Mutating a minibinder against a putrescine utilization regulator

The binder covers a mixed surface on the putrescine utilization regulator from Pseudomonadota: a helical N-terminal stretch rich in hydrophobic side chains, neighboring loops with several acidic residues, and the C-terminal tail. The binder itself has 74 residues and three helices.

Target sequence: MKKVLEGMPMTLAEFFTFDVEPQQPRVFYQAKELPNLGNDQIKLLLVGTAHERRDIAILKEHYEPGADTGPDMLTHEGQEGGVIIAGSIELTVNNETRVLGPGDSYYFDSKLPHRFRNIGQQVCEIVSASSPPTF

Starting binder: SREAERDLRKAKRLLENLYKELRAGGEPPNMRDYLRLAQKYMRKFLEVASPEEAERGIREFEEILEKVARLLRQ

Predicted structure:
Amino acid sequence: MKKVLEGMPMTLAEFFTFDVEPQQPRVFYQAKELPNLGNDQIKLLLVGTAHERRDIAILKEHYEPGADTGPDMLTHEGQEGGVIIAGSIELTVNNETRVLGPGDSYYFDSKLPHRFRNIGQQVCEIVSASSPPTF
Amino acid sequence: SREAERDLRKAKRLLENLYKELRAGGEPPNMRDYLRLAQKYMRKFLEVASPEEAERGIREFEEILEKVARLLRQ
């Protein structure tokens, strides 16, 4: 495993020559394999990374207490929805705001400005999907 | 542009997260995915970046890349 990384390139040109070919197609993924596309406050764990062309993105999202996608509200093409698994999340879409708890769900046009914020005391866990994929 | 900034941010974030996982002690099973996704977004960035954006973005990306490489050599 360390041997694969010993040749890690120092320059951009060397980086692009590094062979990271896709793994064989897989149907099942363990929780620990999912790469985090977010940060320490908002983890965005990507499902299905071995699938070459995804038409949907499925994320396991973790929001630490105080995590906030920010006042520059998100907007992008497509549709997204999700289900709250644990904790709570304050979701603003356009001009409407709700606090969602376990079992609650959302679904909206991603062009509408949106902001997720964990104003609670527990980690919020969400399983979400979007199409077309944001990742 | 905004598109270029988003793509660069995604590429950098992936390497930063890989760096943090490597520091936590051990090779994560998703290292190939991190690198492949970072290559994808960096390539997308370079496709749309202006010359000034590209020069700055390459420098910033290479700084993180160097940190990862240094960690692997320990």

All structures and effects here are computed, with predicted complexes judged at their interface, and none is measured. Each mutant is built on and compared with the baseline, the best design so far. Mutations are always in the binder, and target residues are marked as such.

What does R43H do? R43, in helix 2, rests against target F16.

Prediction: Affinity is expected to stay about the same. Histidine also packs on target F16, so this contact does not seem to require arginine.

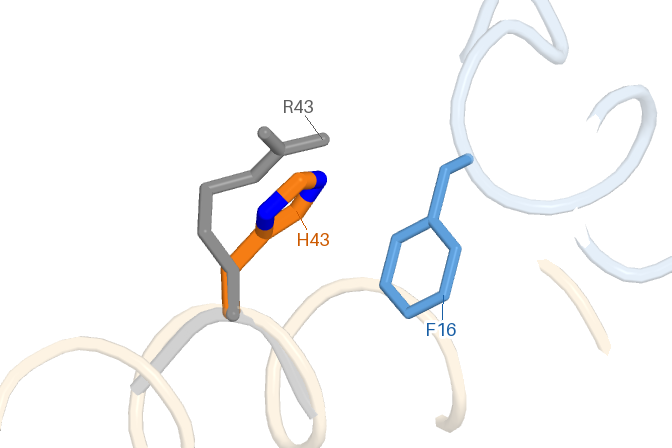
R43H beside target F16, with the old side chain in gray, the new one in orange and the target in blue. These views use one predicted model apiece and draw its polar contacts as dashes; the description keeps to bonds found in a majority of the models.

How do L37R, Y41W and E66I fare together? In helix 2, L37 grazes target P35, L37 and L46, while Y41 packs on target F135 and hydrogen-bonds to its backbone. E66, in helix 3, touches target M10.

Prediction: This mutant is expected to reduce affinity sharply, and no reliable binding pose emerges. A charge near hydrophobic residues or a bulkier ring at the tail could be responsible, but the effects cannot be separated.

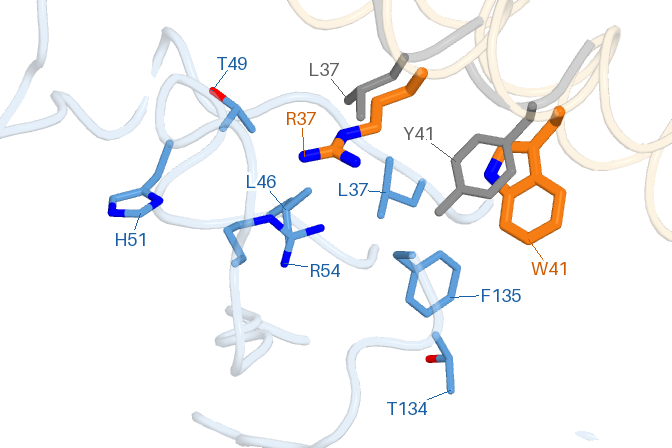
L37R and Y41W with target L37, L46, T134 and F135.

What about R43Q, which puts a neutral amide where arginine meets target F16?

Prediction: Little change in affinity is expected. Glutamine only brushes the ring, suggesting that this contact contributes little.

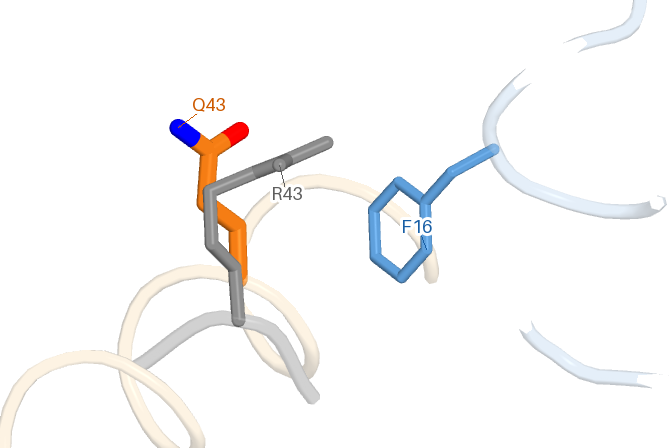
R43Q beside target F16.

What follows from E27Q, M31K and L46F? Loop residue E27 touches target M1 and hydrogen-bonds to the backbone of target K2. In helix 2, M31 meets target L5 and L46 meets target F16.

Prediction: Expected affinity holds roughly level. Q27 and K31 make no lasting contact, while F46 still packs on target F16. The lost contacts may be peripheral.

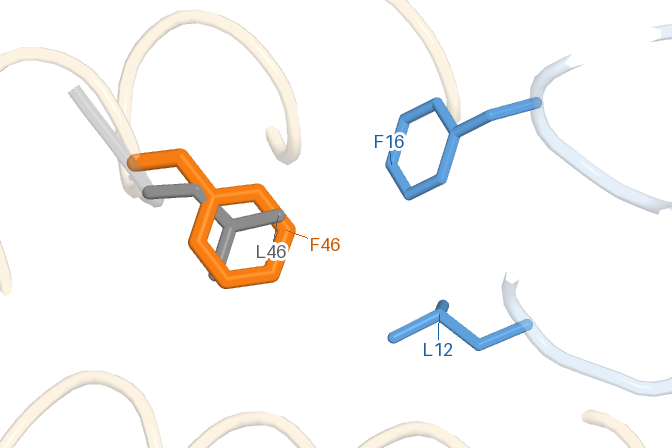
L46F with target L12 and F16.

How about E27S with L72F? E27 reaches target M1 and K2, and L72, late in helix 3, lies on target L5.

Prediction: The pair is expected to leave affinity much as it is. S27 lets go of the target and F72 settles on target M8, plausibly an even trade of hydrophobic partners.

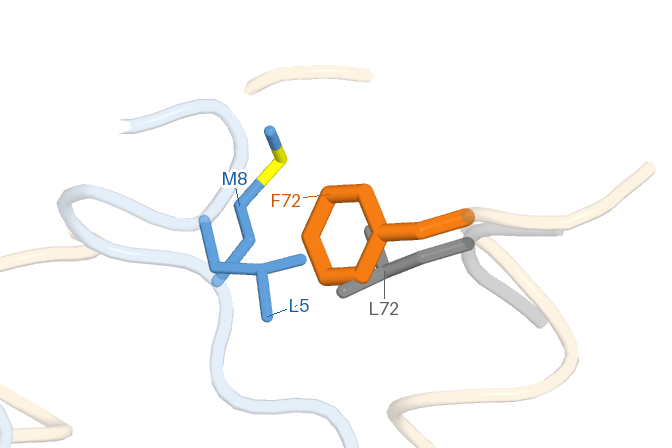
L72F with target L5 and M8.

What happens with A38Y? This small helix 2 residue only skims target F15.

Prediction: No clear shift in affinity is expected. Tyrosine packs on target F15, but binder M31 loses target L5, so gains and losses may cancel.

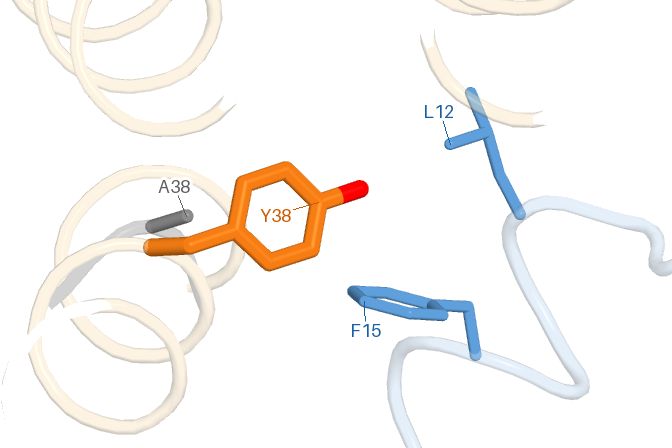
A38Y with target L12 and F15.

What does R13Q do? R13, in helix 1, lies against G38 in a target loop.

Prediction: The mutation is expected to enhance affinity, and it joins the baseline. Glutamine packs on target G38 and N39 and hydrogen-bonds to the G38 backbone. Its shorter, polar side chain probably fits this exposed stretch of main chain better.

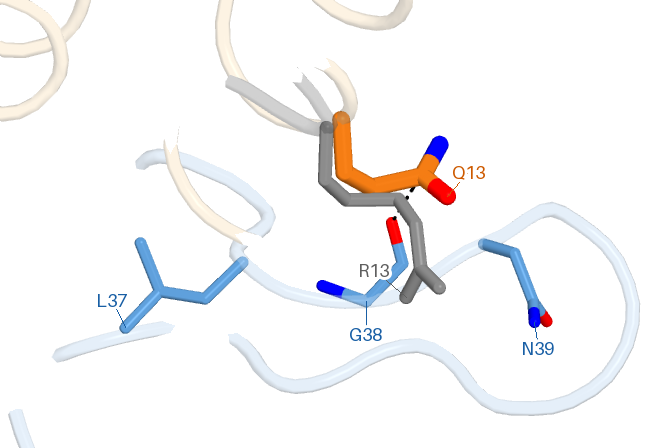
R13Q with target L37, G38 and N39.

What comes of R32I, M42K and E66R? In helix 2, R32 touches target V20 and forms a salt bridge with target E21, while M42 packs on target L12 and F16. E66 grazes target M10.

Prediction: A large reduction in affinity is expected. The binder shifts, and none of the new side chains holds a contact. Losing the salt bridge and bringing lysine to a hydrophobic patch are both plausible causes.

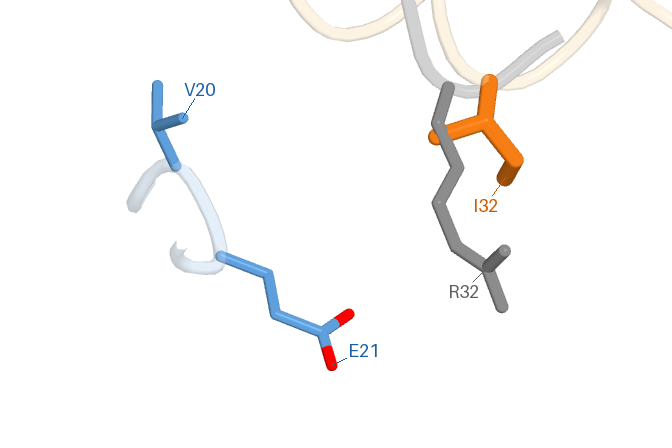
R32I with target V20 and E21.

How does the binder respond to N17L and L46E? N17, in helix 1, hydrogen-bonds to the backbone of target N36 and G38. L46 rests on target F16.

Prediction: Affinity is expected to fall steeply, and the model cannot place the binder with confidence. Leucine's side chain cannot form hydrogen bonds, and glutamate brings charge toward an aromatic ring. Either could matter.

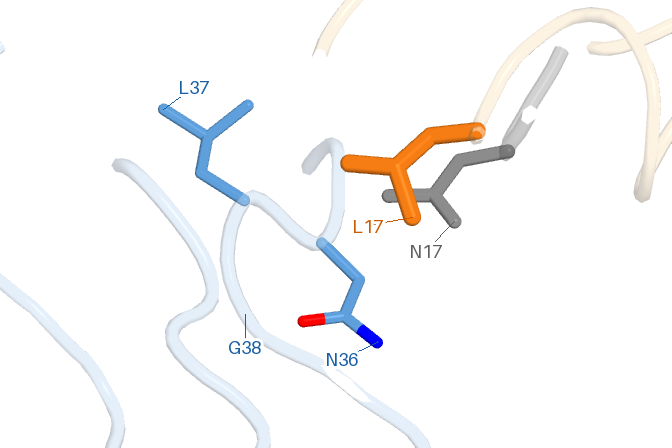
N17L with target N36, L37 and G38.

What about L14F with N17R? In helix 1, L14 packs on target L37, next to N17's hydrogen bonds with the same loop.

Prediction: These mutations are expected to reduce affinity greatly, leaving no dependable pose. Both add bulk and may crowd the loop, though neither is tested alone.

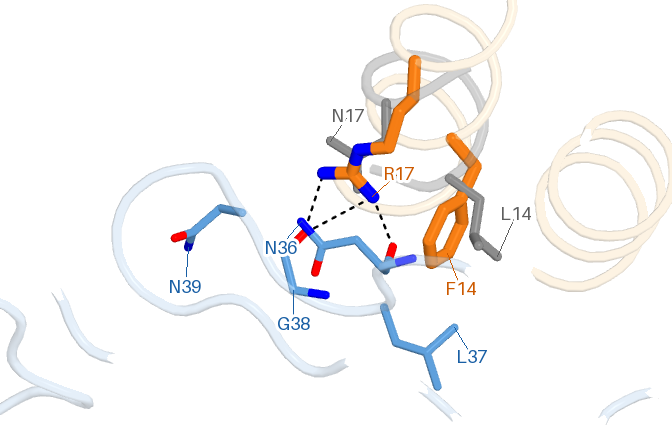
L14F and N17R with target N36, L37, G38 and N39.

What do Q39R and Y41Q do? Q39, in helix 2, packs on target F15 and hydrogen-bonds to the backbone of target F15 and F18. Y41 leans on target F135.

Prediction: Enhanced affinity is expected, and both mutations enter the baseline. R39 packs on target F15 and F16 and bonds to the backbone of target F16 and F18. Q41 keeps touching target F135, which binder K40 now engages too. Arginine's long stem and hydrogen-bonding tip may suit rings flanked by exposed backbone, but the credit belongs to the pair.

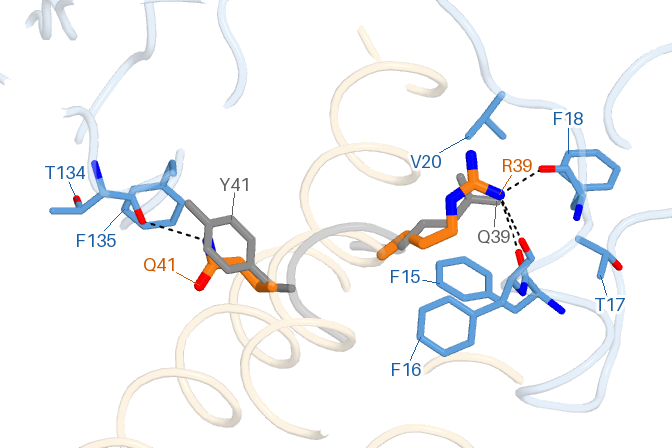
Q39R and Y41Q with target F15, F16, F18 and F135.

What is the effect of Y34V? Y34, in helix 2, packs on target P35 and hydrogen-bonds to the backbone of target N36.

Prediction: This mutation alone is expected to reduce affinity substantially. Valine hardly reaches the proline, and the hydrogen bond is gone. Tyrosine likely anchors this loop through both its ring and its hydroxyl.

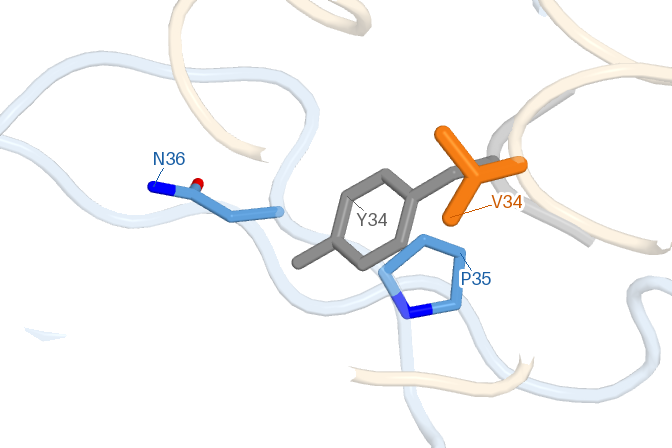
Y34V with target P35 and N36.

How do Y34I and F61G fare? Y34 holds target P35 and N36, and F61, in helix 3, packs on target L12 and F15.

Prediction: Expected affinity drops a long way. Isoleucine touches target P35 without the hydrogen bond, and glycine makes no stable contact. Both losses may contribute, and glycine can also weaken a helix.

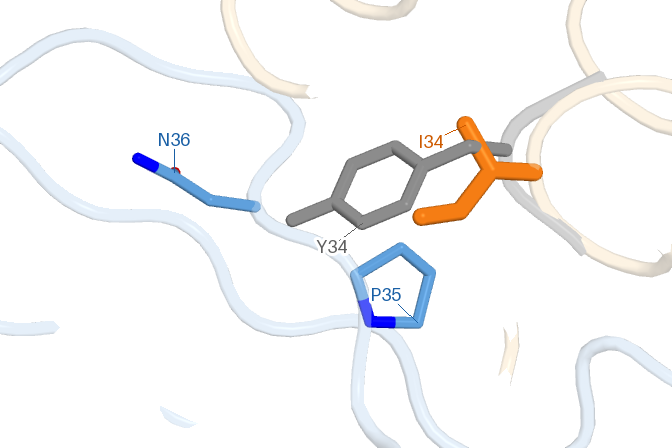
Y34I with target P35 and N36.

What does N30G do? N30, in the loop before helix 2, packs on target E33 and hydrogen-bonds to its backbone.

Prediction: Reduced affinity is expected. Glycine scarcely touches target E33, so the missing side chain, perhaps with a floppier loop, is the likely cause.

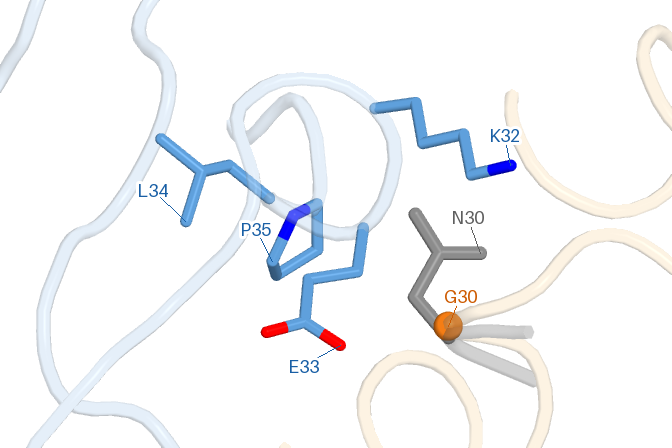
N30G with target K32, E33, L34 and P35.

What happens with L46A, which trims a side chain resting on target F16?

Prediction: Affinity is expected to be essentially unchanged. Alanine loses the contact, which therefore seems dispensable.

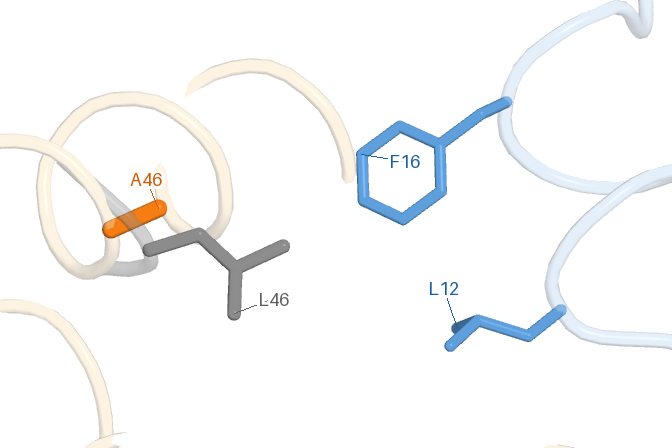
L46A with target L12 and F16.

What about A24E, D33A and L35F? A24, in helix 1, has no regular target partner. In helix 2, D33 hydrogen-bonds to target T49, and L35 packs on target M8, F15 and V20.

Prediction: The combination is expected to enhance affinity, and the baseline takes all three mutations. E24 stays clear of the target, A33 packs on target P35 and T49, and F35 meets target V4, F15 and F18. Better hydrophobic packing may outweigh the lost hydrogen bond, though no mutation is isolated.

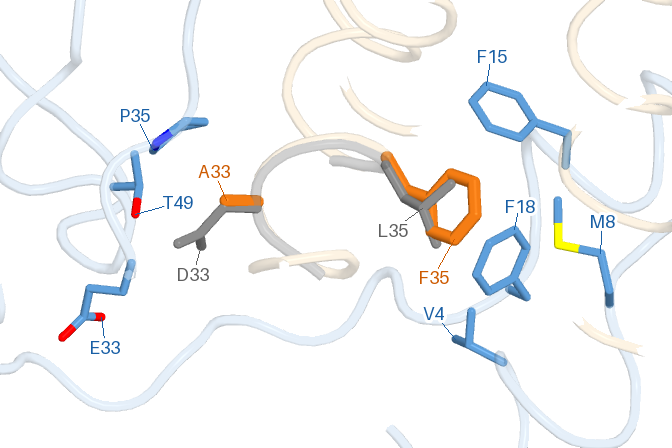
L35F and D33A with target V4, F15, F18, P35 and T49.

What does N17S do? It shortens the side chain that bonds to the backbone of target N36 and G38.

Prediction: Serine is expected to reduce affinity. It keeps those hydrogen bonds, so the local contacts do not explain the drop.

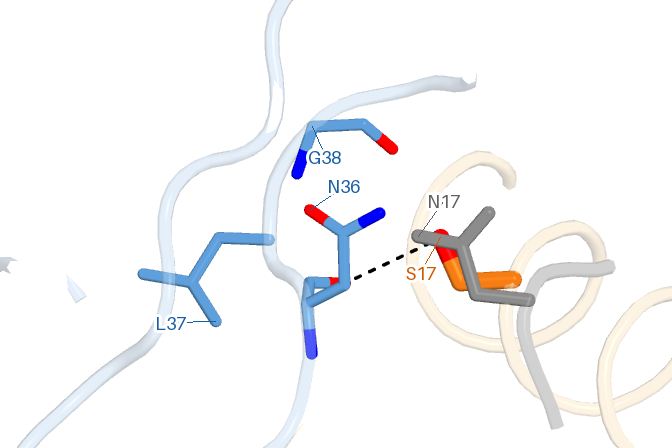
N17S with target N36, L37 and G38.

How do K20R and A69S fare? K20, in helix 1, forms a salt bridge with target D40, while A69, in helix 3, has no consistent contact.

Prediction: Expected affinity remains about level. R20 loses the salt bridge, and S69 only brushes target G7, P9 and M10. The bridge may be too exposed to add much.

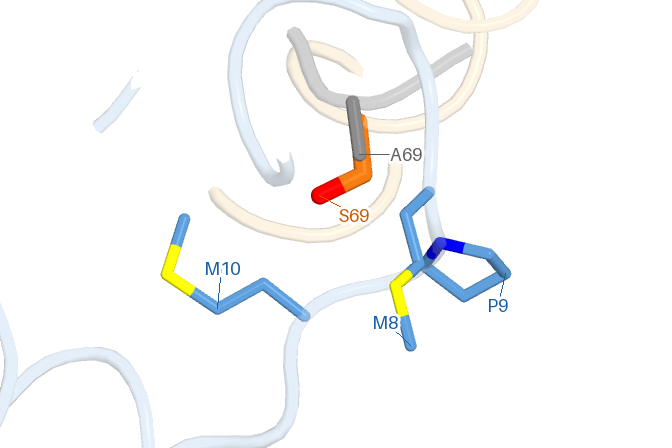
A69S with target M8, P9 and M10.

What follows from A33K, L46D and F61D? A33 packs on target P35 and T49, L46 now just grazes target F16, and F61 lies on target L12 and F15.

Prediction: A severe reduction in affinity is expected, with no trustworthy pose. Each mutation brings charge to a largely nonpolar contact, a likely cost that cannot be assigned to any one of them.

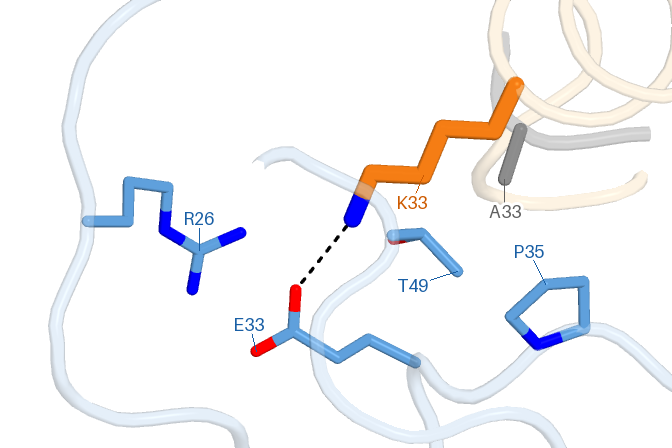
A33K with target R26, E33, P35 and T49.

The best design overall carries R13Q, A24E, D33A, L35F, Q39R and Y41Q. It is expected to enhance affinity greatly over the starting binder, and its interface is modelled with confidence.

Final binder: SREAERDLRKAKQLLENLYKELREGGEPPNMRAYFRLARKQMRKFLEVASPEEAERGIREFEEILEKVARLLRQ

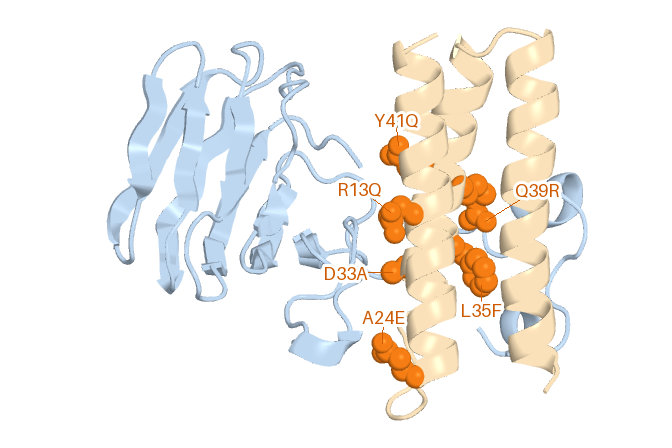
The final complex, with the target in pale blue, the binder in pale orange and the mutated side chains as orange spheres.

Along the target loop from E33 to N39, the predictions favor binder side chains that hydrogen-bond to backbone: glutamine at 13, asparagine at 17 and 30, and tyrosine at 34. Single mutations support each choice, with the largest effect at 34.

Against target L12, F15, F16 and F18, they favor hydrophobic binder residues, namely F35, M42 and F61, with R39 reaching the adjacent backbone. Binder A33 fits against target P35, Q41 meets target F135, and R32 faces the target's acidic loop around D19. The evidence for these comes from combined mutations and is less certain.

Binder positions 20, 27, 31, 38, 43 and 72 tolerate the changes tried, and 46 accepts alanine or phenylalanine. The predictions argue against shrinking binder N17, N30 or Y34 and, more tentatively, against adding bulk at 14 and 17 or charge at the nonpolar contacts made by 33, 37, 42, 46 and 61.